# Mutations in a minibinder against sporulation protein YqfC

## Target and site

The target is sporulation protein YqfC from Candidatus Faecivivens; the sequence used may represent a single domain.

Target sequence: MAKKSNGFWDELKISMTAPFQVWENGVIYTERCSAVLDIGEGYLRFKLGKIPCTIWGSGLEILSYQDNRLLARGEVERIDFG

The starting design is a helical minibinder of 86 residues: DKFLEEYKKMSLLDKISVMRKKIVEAADVVEKIDEKGDELSEALKEKIEAFKEVGRAILKSNNFDEKMELREEIFETYLEILEENQ

Predicted starting complex, target first:
């Protein structure tokens, strides 16, 4: 890019395309959820592409799962990949 | 405007996925307009700066509800830029 914006434009666009997002008020979103593996008291397990992921916390709830898009909510304490 | 009317009717899942694509497209367009620099009118420069300010707020926010509101705001600002740009 001619002006190179000093990173702002790239940062904004990257922030919109991140493969996995967790926000402080307990919202989890990804467009790369290939499978929901399990959900129980205090955990949610799913696959991010081929990588199994476990979210540990409380009040975890899947709000929507459609077309590899996972939207979940809860109090997140830890996320394990692998 | 017409997109925003349809957007308000979407499920939360669709709102997230559709708006993120729209904002990436808007950012590409505004970036190209911004490249004209001092050739831009003062009115257009002001609107582009407003777009950037909302963008910075999106980047700093860690709150989902706040980010969703800011995403609508930055898209509205984009529409104002398009009107000012022709």
């Amino acid at each position: 890019m001619a002006k190179k914006s000093n990173g702002f434009w790239d940062e904004l666009k990257i922030s919109m395309t991140a493969p996995f997002q967790v926000w402080e008020n307990g919202v989890i979103y990804t467009e790369r959820c290939s499978a929901v593996l399990d959900i129980g008291e205090g955990y949610l397990r799913f696959k991010l592409g081929k990588i199994p992921c476990t979210i540990w916390g409380s009040g975890l709830e899947i709000l929507s799962y459609q077309d590899n898009r996972l939207l979940a909510r809860g109090e997140v304490e830890r996320i394990d990949f692998g | 405007d017409k997109f925003l009317e349809e957007y308000k009717k979407m499920s939360l899942l669709d709102k997230i996925s559709v708006m993120r694509k729209k904002i990436v497209e808007a950012a590409d367009v505004v970036e190209k307009i911004d490249e004209k620099g001092d050739e831009l009118s003062e009115a257009l420069k002001e609107k582009i700066e407003a777009f950037k300010e909302v963008g910075r707020a999106i980047l700093k926010s860690n709150n989902f509800d706040e980010k969703m509101e800011l995403r609508e705001e930055i898209f509205e600002t984009y529409l104002e830029i398009l009107e000012e740009n022709q």

The site spans a helical stretch of the target, including Phe8, Trp9, Leu12, Lys13 and Met16, and strands bearing Trp23, Tyr29, Arg69 and Leu71. Binder helices 2, 3 and 4 cover it. All structures and binding effects are computed, not measured, and may be mistaken. Each variant is built from and compared with the best design so far, called the reference.

## E31Q

E31Q is predicted to leave binding essentially as it is. On binder helix 2, Gln31 still lies against target Trp9 and replaces a salt bridge to target Lys13 with a hydrogen bond, suggesting that the charge is dispensable. The starting design remains the reference.

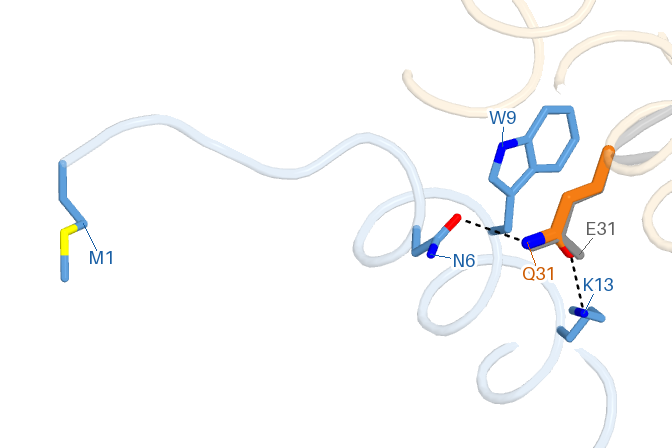
Binder E31Q near target Asn6, Trp9 and Lys13, with the old side chain gray, the new one orange and target residues blue. Throughout, dashed lines are the polar contacts of just the one model drawn; only those that persist from model to model count as bonds in the text.

## E31Q and R71L

For E31Q with R71L, the predicted consequence is improved binding. Binder Gln31 hydrogen-bonds to target Asn6 and Lys13, while Leu71 on helix 4 keeps the arginine's contact with target Met16. Since E31Q alone is neutral, the gain probably comes from R71L, an uncharged side chain being a better neighbor for methionine. Both mutations enter the reference.

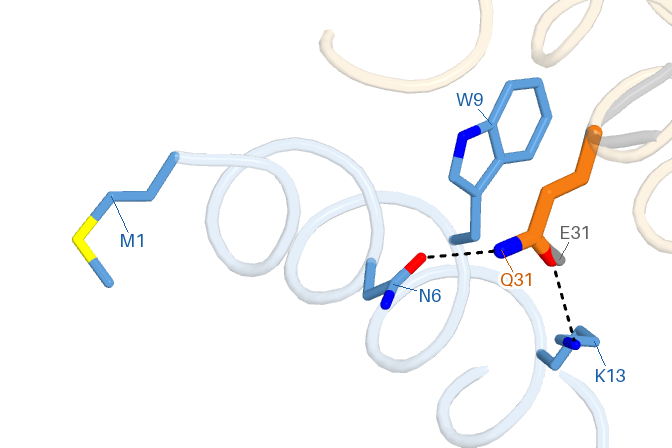
Binder E31Q with target Asn6, Trp9 and Lys13.

## L13T and G55D

L13T and G55D make predicted binding deteriorate sharply, and the complex can no longer be modelled reliably. In the reference, Leu13 on binder helix 2 rests against target Tyr29, Ser64 and Arg69, while Gly55 on helix 3 grazes target Phe8 and Leu12. Threonine offers less nonpolar surface, and aspartate adds bulk and charge beside hydrophobic residues; either could be responsible.

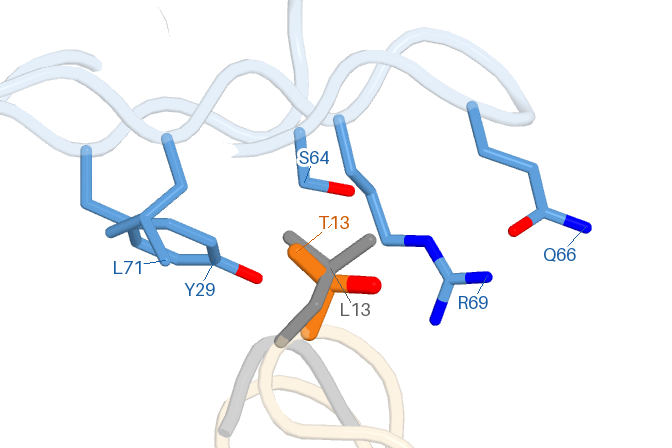
Binder L13T with target Tyr29, Ser64, Arg69 and Leu71.

## I16W and Q31I

With I16W and Q31I, the modelled association seems much weaker. On binder helix 2, Trp16 keeps target Tyr29 but trades target Leu71 for Trp23. Binder Ile31 retains target Trp9 but cannot hydrogen-bond. Binder Ser17 and Arg20 also lose hydrogen bonds to target Arg69 and Gln21, respectively, so the bulky indole may be displacing its neighbors.

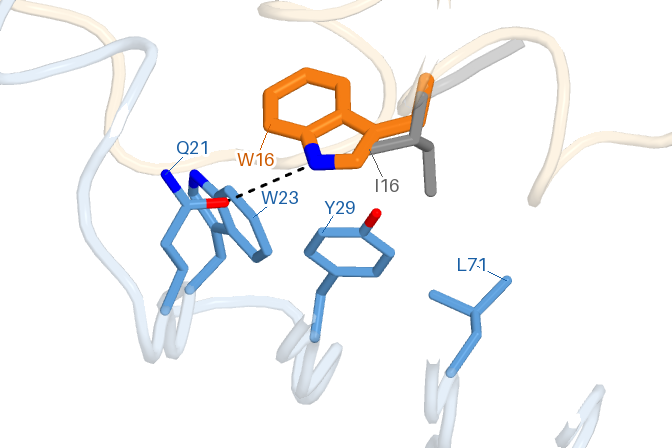
Binder I16W with target Gln21, Trp23, Tyr29 and Leu71.

## L13E and D28Q

The predicted effect of L13E and D28Q is to weaken binding greatly. Binder Glu13 hydrogen-bonds to target Ser64 but leaves Tyr29, and binder Ser17 switches from target Arg69 to Glu31. Further along helix 2, Gln28 gives up the salt bridge to target Lys13. A carboxylate may be a poor substitute for leucine against these strands, although the mutations are not separated.

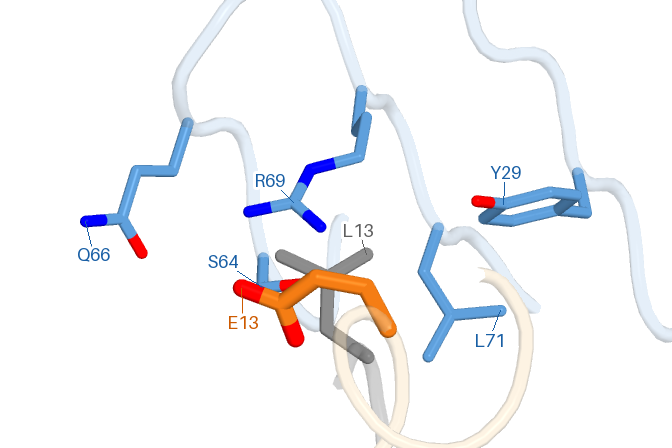
Binder L13E with target Tyr29, Ser64 and Arg69.

## D28S and L71Q

For D28S and L71Q, the calculation indicates stronger binding. Binder Ser28 hydrogen-bonds to target Lys13 in place of the salt bridge, and binder Gln71 maintains contact with target Met16. Neutral polar groups appear to suit both positions, but the contacts do not reveal which mutation helps. Both are carried into the reference.

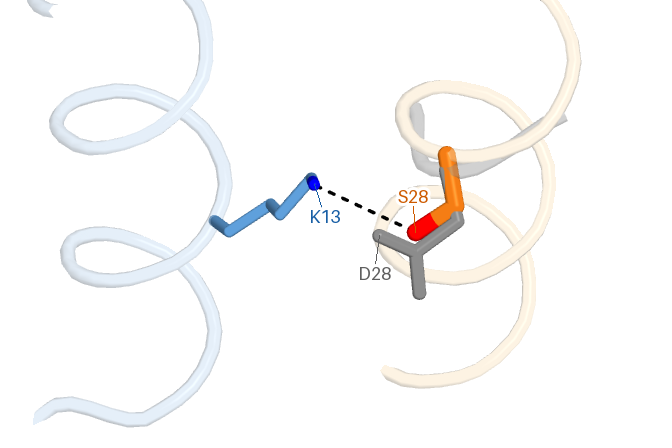
Binder D28S beside target Lys13.

## L13I and S17N

L13I and S17N worsen predicted binding relative to the reference. Binder Ile13 loses target Tyr29 while gaining Gln66, Leu70, Leu71 and a backbone hydrogen bond to Arg69. Binder Asn17 hydrogen-bonds to target Glu31, abandoning serine's bond to Arg69. The added contacts apparently do not make up for this rearrangement.

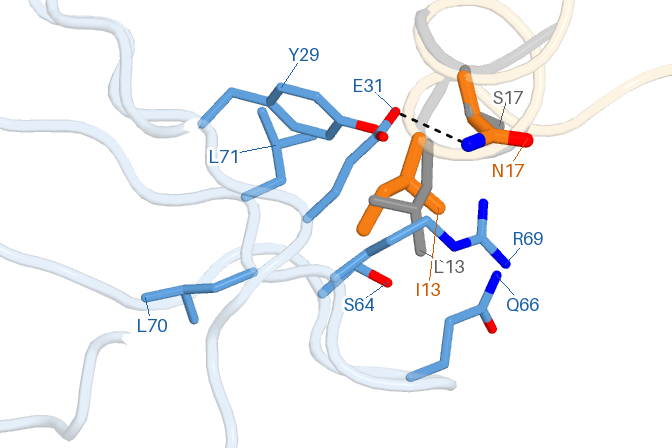
Binder L13I and S17N with target Tyr29, Glu31, Gln66, Arg69 and Leu71.

## A27L and K52W

With A27L and K52W, association is expected to weaken. Leu27 on binder helix 2 adds target Leu12 to alanine's partners, Trp9 and Lys13. Trp52 on helix 3 meets target Phe8 and Trp9, as the lysine does. Binder Ser28 and Gln31 both lose their hydrogen bonds to target Lys13, suggesting that the extra bulk shifts the target helix.

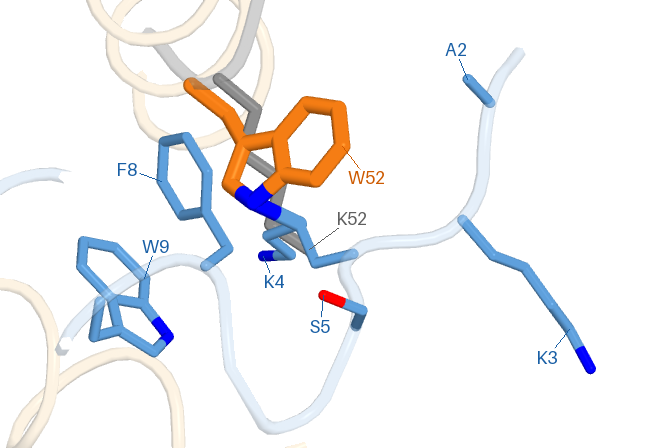
Binder K52W with target Phe8 and Trp9.

## Q31E and I58T

Q31E and I58T leave predicted binding about where it is. Binder Glu31 restores the salt bridge to target Lys13, while binder Ser28 loses its bond to that lysine, perhaps an even exchange. Position 58 on binder helix 3 has only marginal target contact as either isoleucine or threonine. Neither mutation is retained.

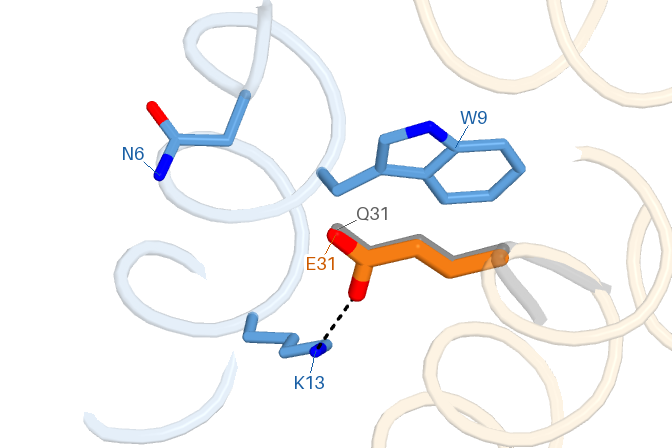
Binder Q31E with target Asn6, Trp9 and Lys13.

## D34I and F64R

The computed consequence of D34I and F64R is far weaker binding. Ile34 on binder helix 2 preserves contact with target Trp9. On helix 4, Arg64 keeps target Val27 but loses phenylalanine's contact with Trp23 and its backbone hydrogen bond to Asn25. Replacing an aromatic ring with a charge on this hydrophobic patch is the likelier cause.

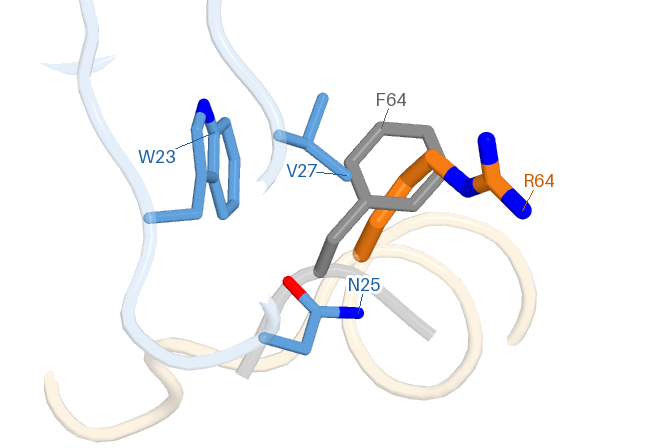
Binder F64R with target Trp23, Asn25 and Val27.

## S17D and A27F

S17D and A27F cause a large deterioration in predicted binding. Binder Asp17 forms a salt bridge with target Arg69 but lies near the like charge of target Glu31. Binder Phe27 leaves target Trp9 and reaches Leu12 and Met16. Binder Arg20 loses its hydrogen bonds to target Gln21 and the backbone of Met16 and Ala18. Repulsion and crowding may both contribute.

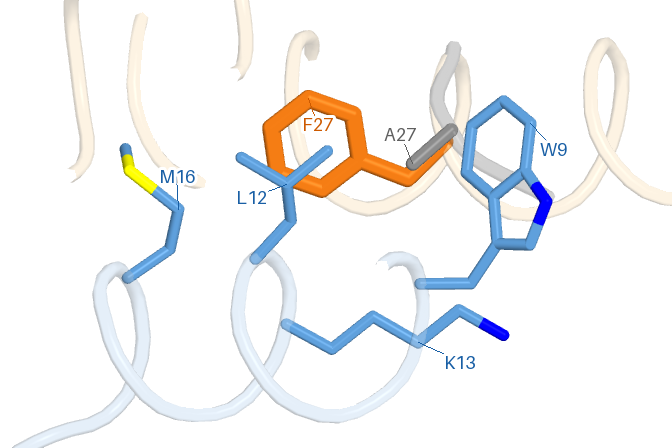
Binder A27F with target Trp9, Leu12, Lys13 and Met16.

## L59W and D65G

With L59W and D65G, the modelled association appears far poorer. Trp59 on binder helix 3 adds target Phe8 and Leu12 to leucine's contact with Glu11, while Gly65 on helix 4 loses aspartate's hydrogen bond to target Asn25. Glycine may also destabilize its helix, and tryptophan may be too large despite its added contacts.

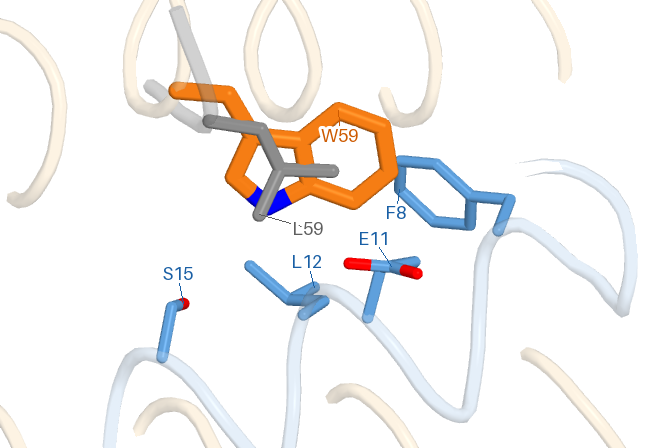
Binder L59W with target Phe8, Glu11, Leu12 and Ser15.

## I33L

I33L is expected to have little effect on binding. Neither side chain at this position on binder helix 2 contacts the target consistently, and the two are similar in size and hydrophobicity. The reference keeps isoleucine.

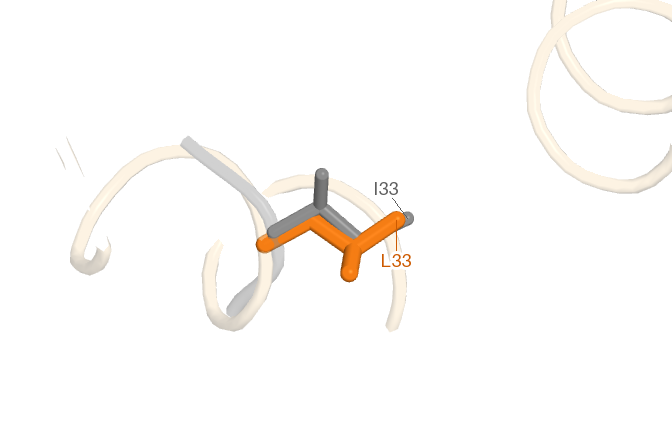
Binder I33L, with no target residue close enough to be drawn.

## L13I and Q31E

For L13I with Q31E, predicted binding holds. Binder Ile13 retains target Tyr29, Ser64 and Arg69, adding Leu71 and a backbone hydrogen bond to Arg69. Binder Glu31 again pairs with target Lys13. Isoleucine thus appears tolerated, which points to S17N as the likelier liability in the earlier L13I variant. The reference is unchanged.

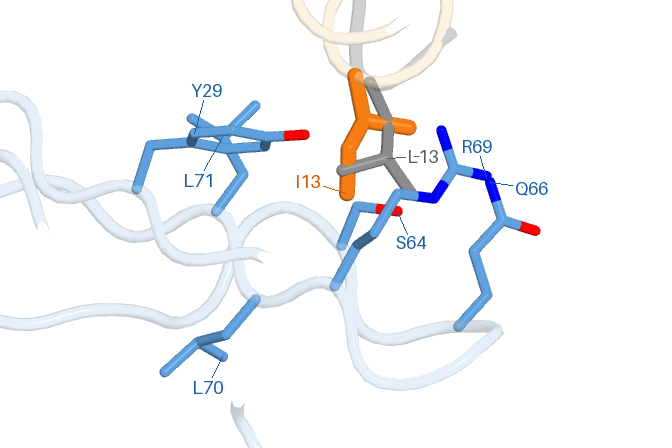
Binder L13I with target Tyr29, Ser64, Arg69 and Leu71.

## K67N and Q71N

K67N and Q71N reduce predicted binding substantially. Both asparagines on binder helix 4 lose steady contact, position 67 with target Trp23 and position 71 with target Met16. Elsewhere, binder Leu13 leaves target Tyr29 and binder Ser28 releases target Lys13. Asparagine may be too short at position 71, and it is generally a poor helix former.

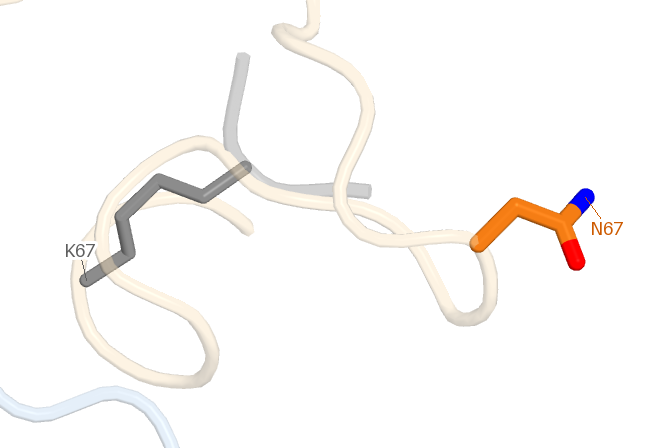
Binder K67N, with the old binder laid onto the new pose and no target residue close enough to be drawn.

## L13P

With L13P, association is predicted to deteriorate severely. Binder Pro13 touches target Leu71 but loses Tyr29, Ser64 and Arg69, and binder Ser17 loses its hydrogen bond to target Arg69. This single mutation shows the position's sensitivity, probably because proline lacks leucine's reach and may distort helix 2.

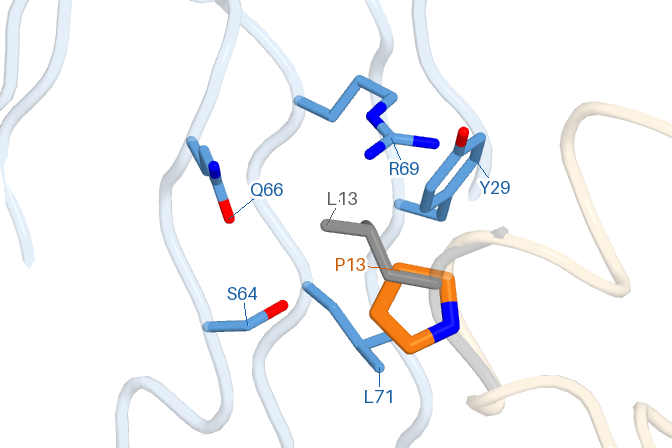
Binder L13P with target Tyr29, Ser64, Arg69 and Leu71.

## L13F and F51M

The predicted effect of L13F and F51M is weaker binding. Binder Phe13 spreads to target Tyr65, Gln66 and Leu71 but leaves Tyr29, and binder Ser17 no longer hydrogen-bonds to target Arg69. On binder helix 3, Met51 keeps target Trp9 but loses Leu12. Either change in side-chain shape could spoil the fit.

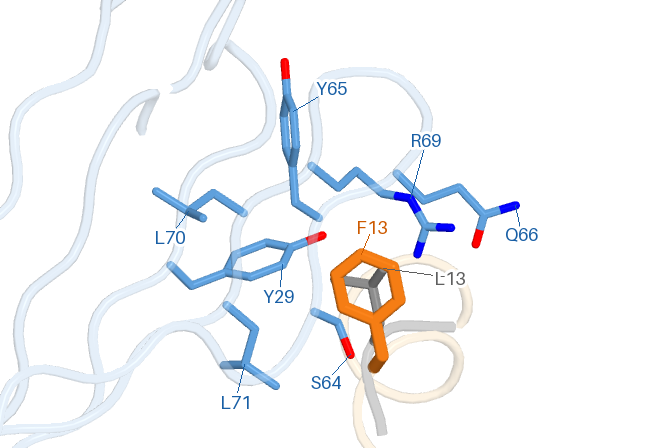
Binder L13F with target Tyr29, Tyr65, Gln66, Arg69 and Leu71.

## K67S

For K67S, the prediction is improved binding. Binder Lys67 lies against target Trp23, whereas serine only skims it. The contacts do not explain the gain, although removing a long, charged side chain may lower the cost of burial. The result suggests that the K67N and Q71N variant suffers from something other than the lost Trp23 contact. K67S is retained.

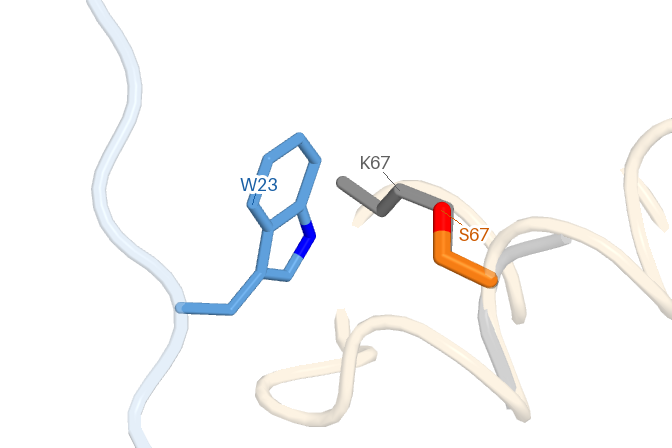
Binder K67S beside target Trp23.

## Final design

The best design carries D28S, E31Q, K67S and R71Q. It has a confidently modelled interface and is predicted to bind far better than the starting design.

Final sequence: DKFLEEYKKMSLLDKISVMRKKIVEAASVVQKIDEKGDELSEALKEKIEAFKEVGRAILKSNNFDESMELQEEIFETYLEILEENQ

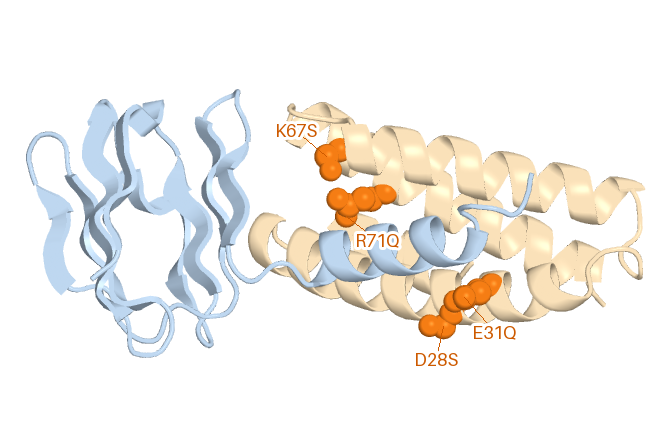
The whole final complex, with the target pale blue, the binder pale orange and side chains that differ from the start as orange spheres.

## What the target wants from a binder

Against the target strands, the predictions favor medium-sized aliphatic side chains: leucine or isoleucine at binder position 13, and isoleucine at 16, both meeting target Tyr29. Binder Asp14 and Ser17 engage target Arg69, while binder Arg20 links target Glu31, Gln21 and the backbone of Met16 and Ala18. Binder Phe64 covers target Trp23 and Val27, and binder Asp65 hydrogen-bonds to target Asn25.

Along the target helix, the favored arrangement is a small Ala27 and an aromatic Phe51 on the binder, with hydrogen-bonding groups at binder positions 28 and 31 for target Lys13; these need not be charged. Binder position 71 suits an uncharged side chain long enough to reach target Met16, and position 67 does better with serine than lysine.

The predictions disfavor proline at binder position 13. Less certainly, because the evidence comes from paired mutations, they argue against polar residues there, added bulk at binder positions 16, 27, 52 and 59, charge at 55 or 64, glycine at 65, and replacing Ser17. Added contacts repeatedly accompany weaker predicted binding, so preserving the existing fit appears to matter more than enlarging the interface.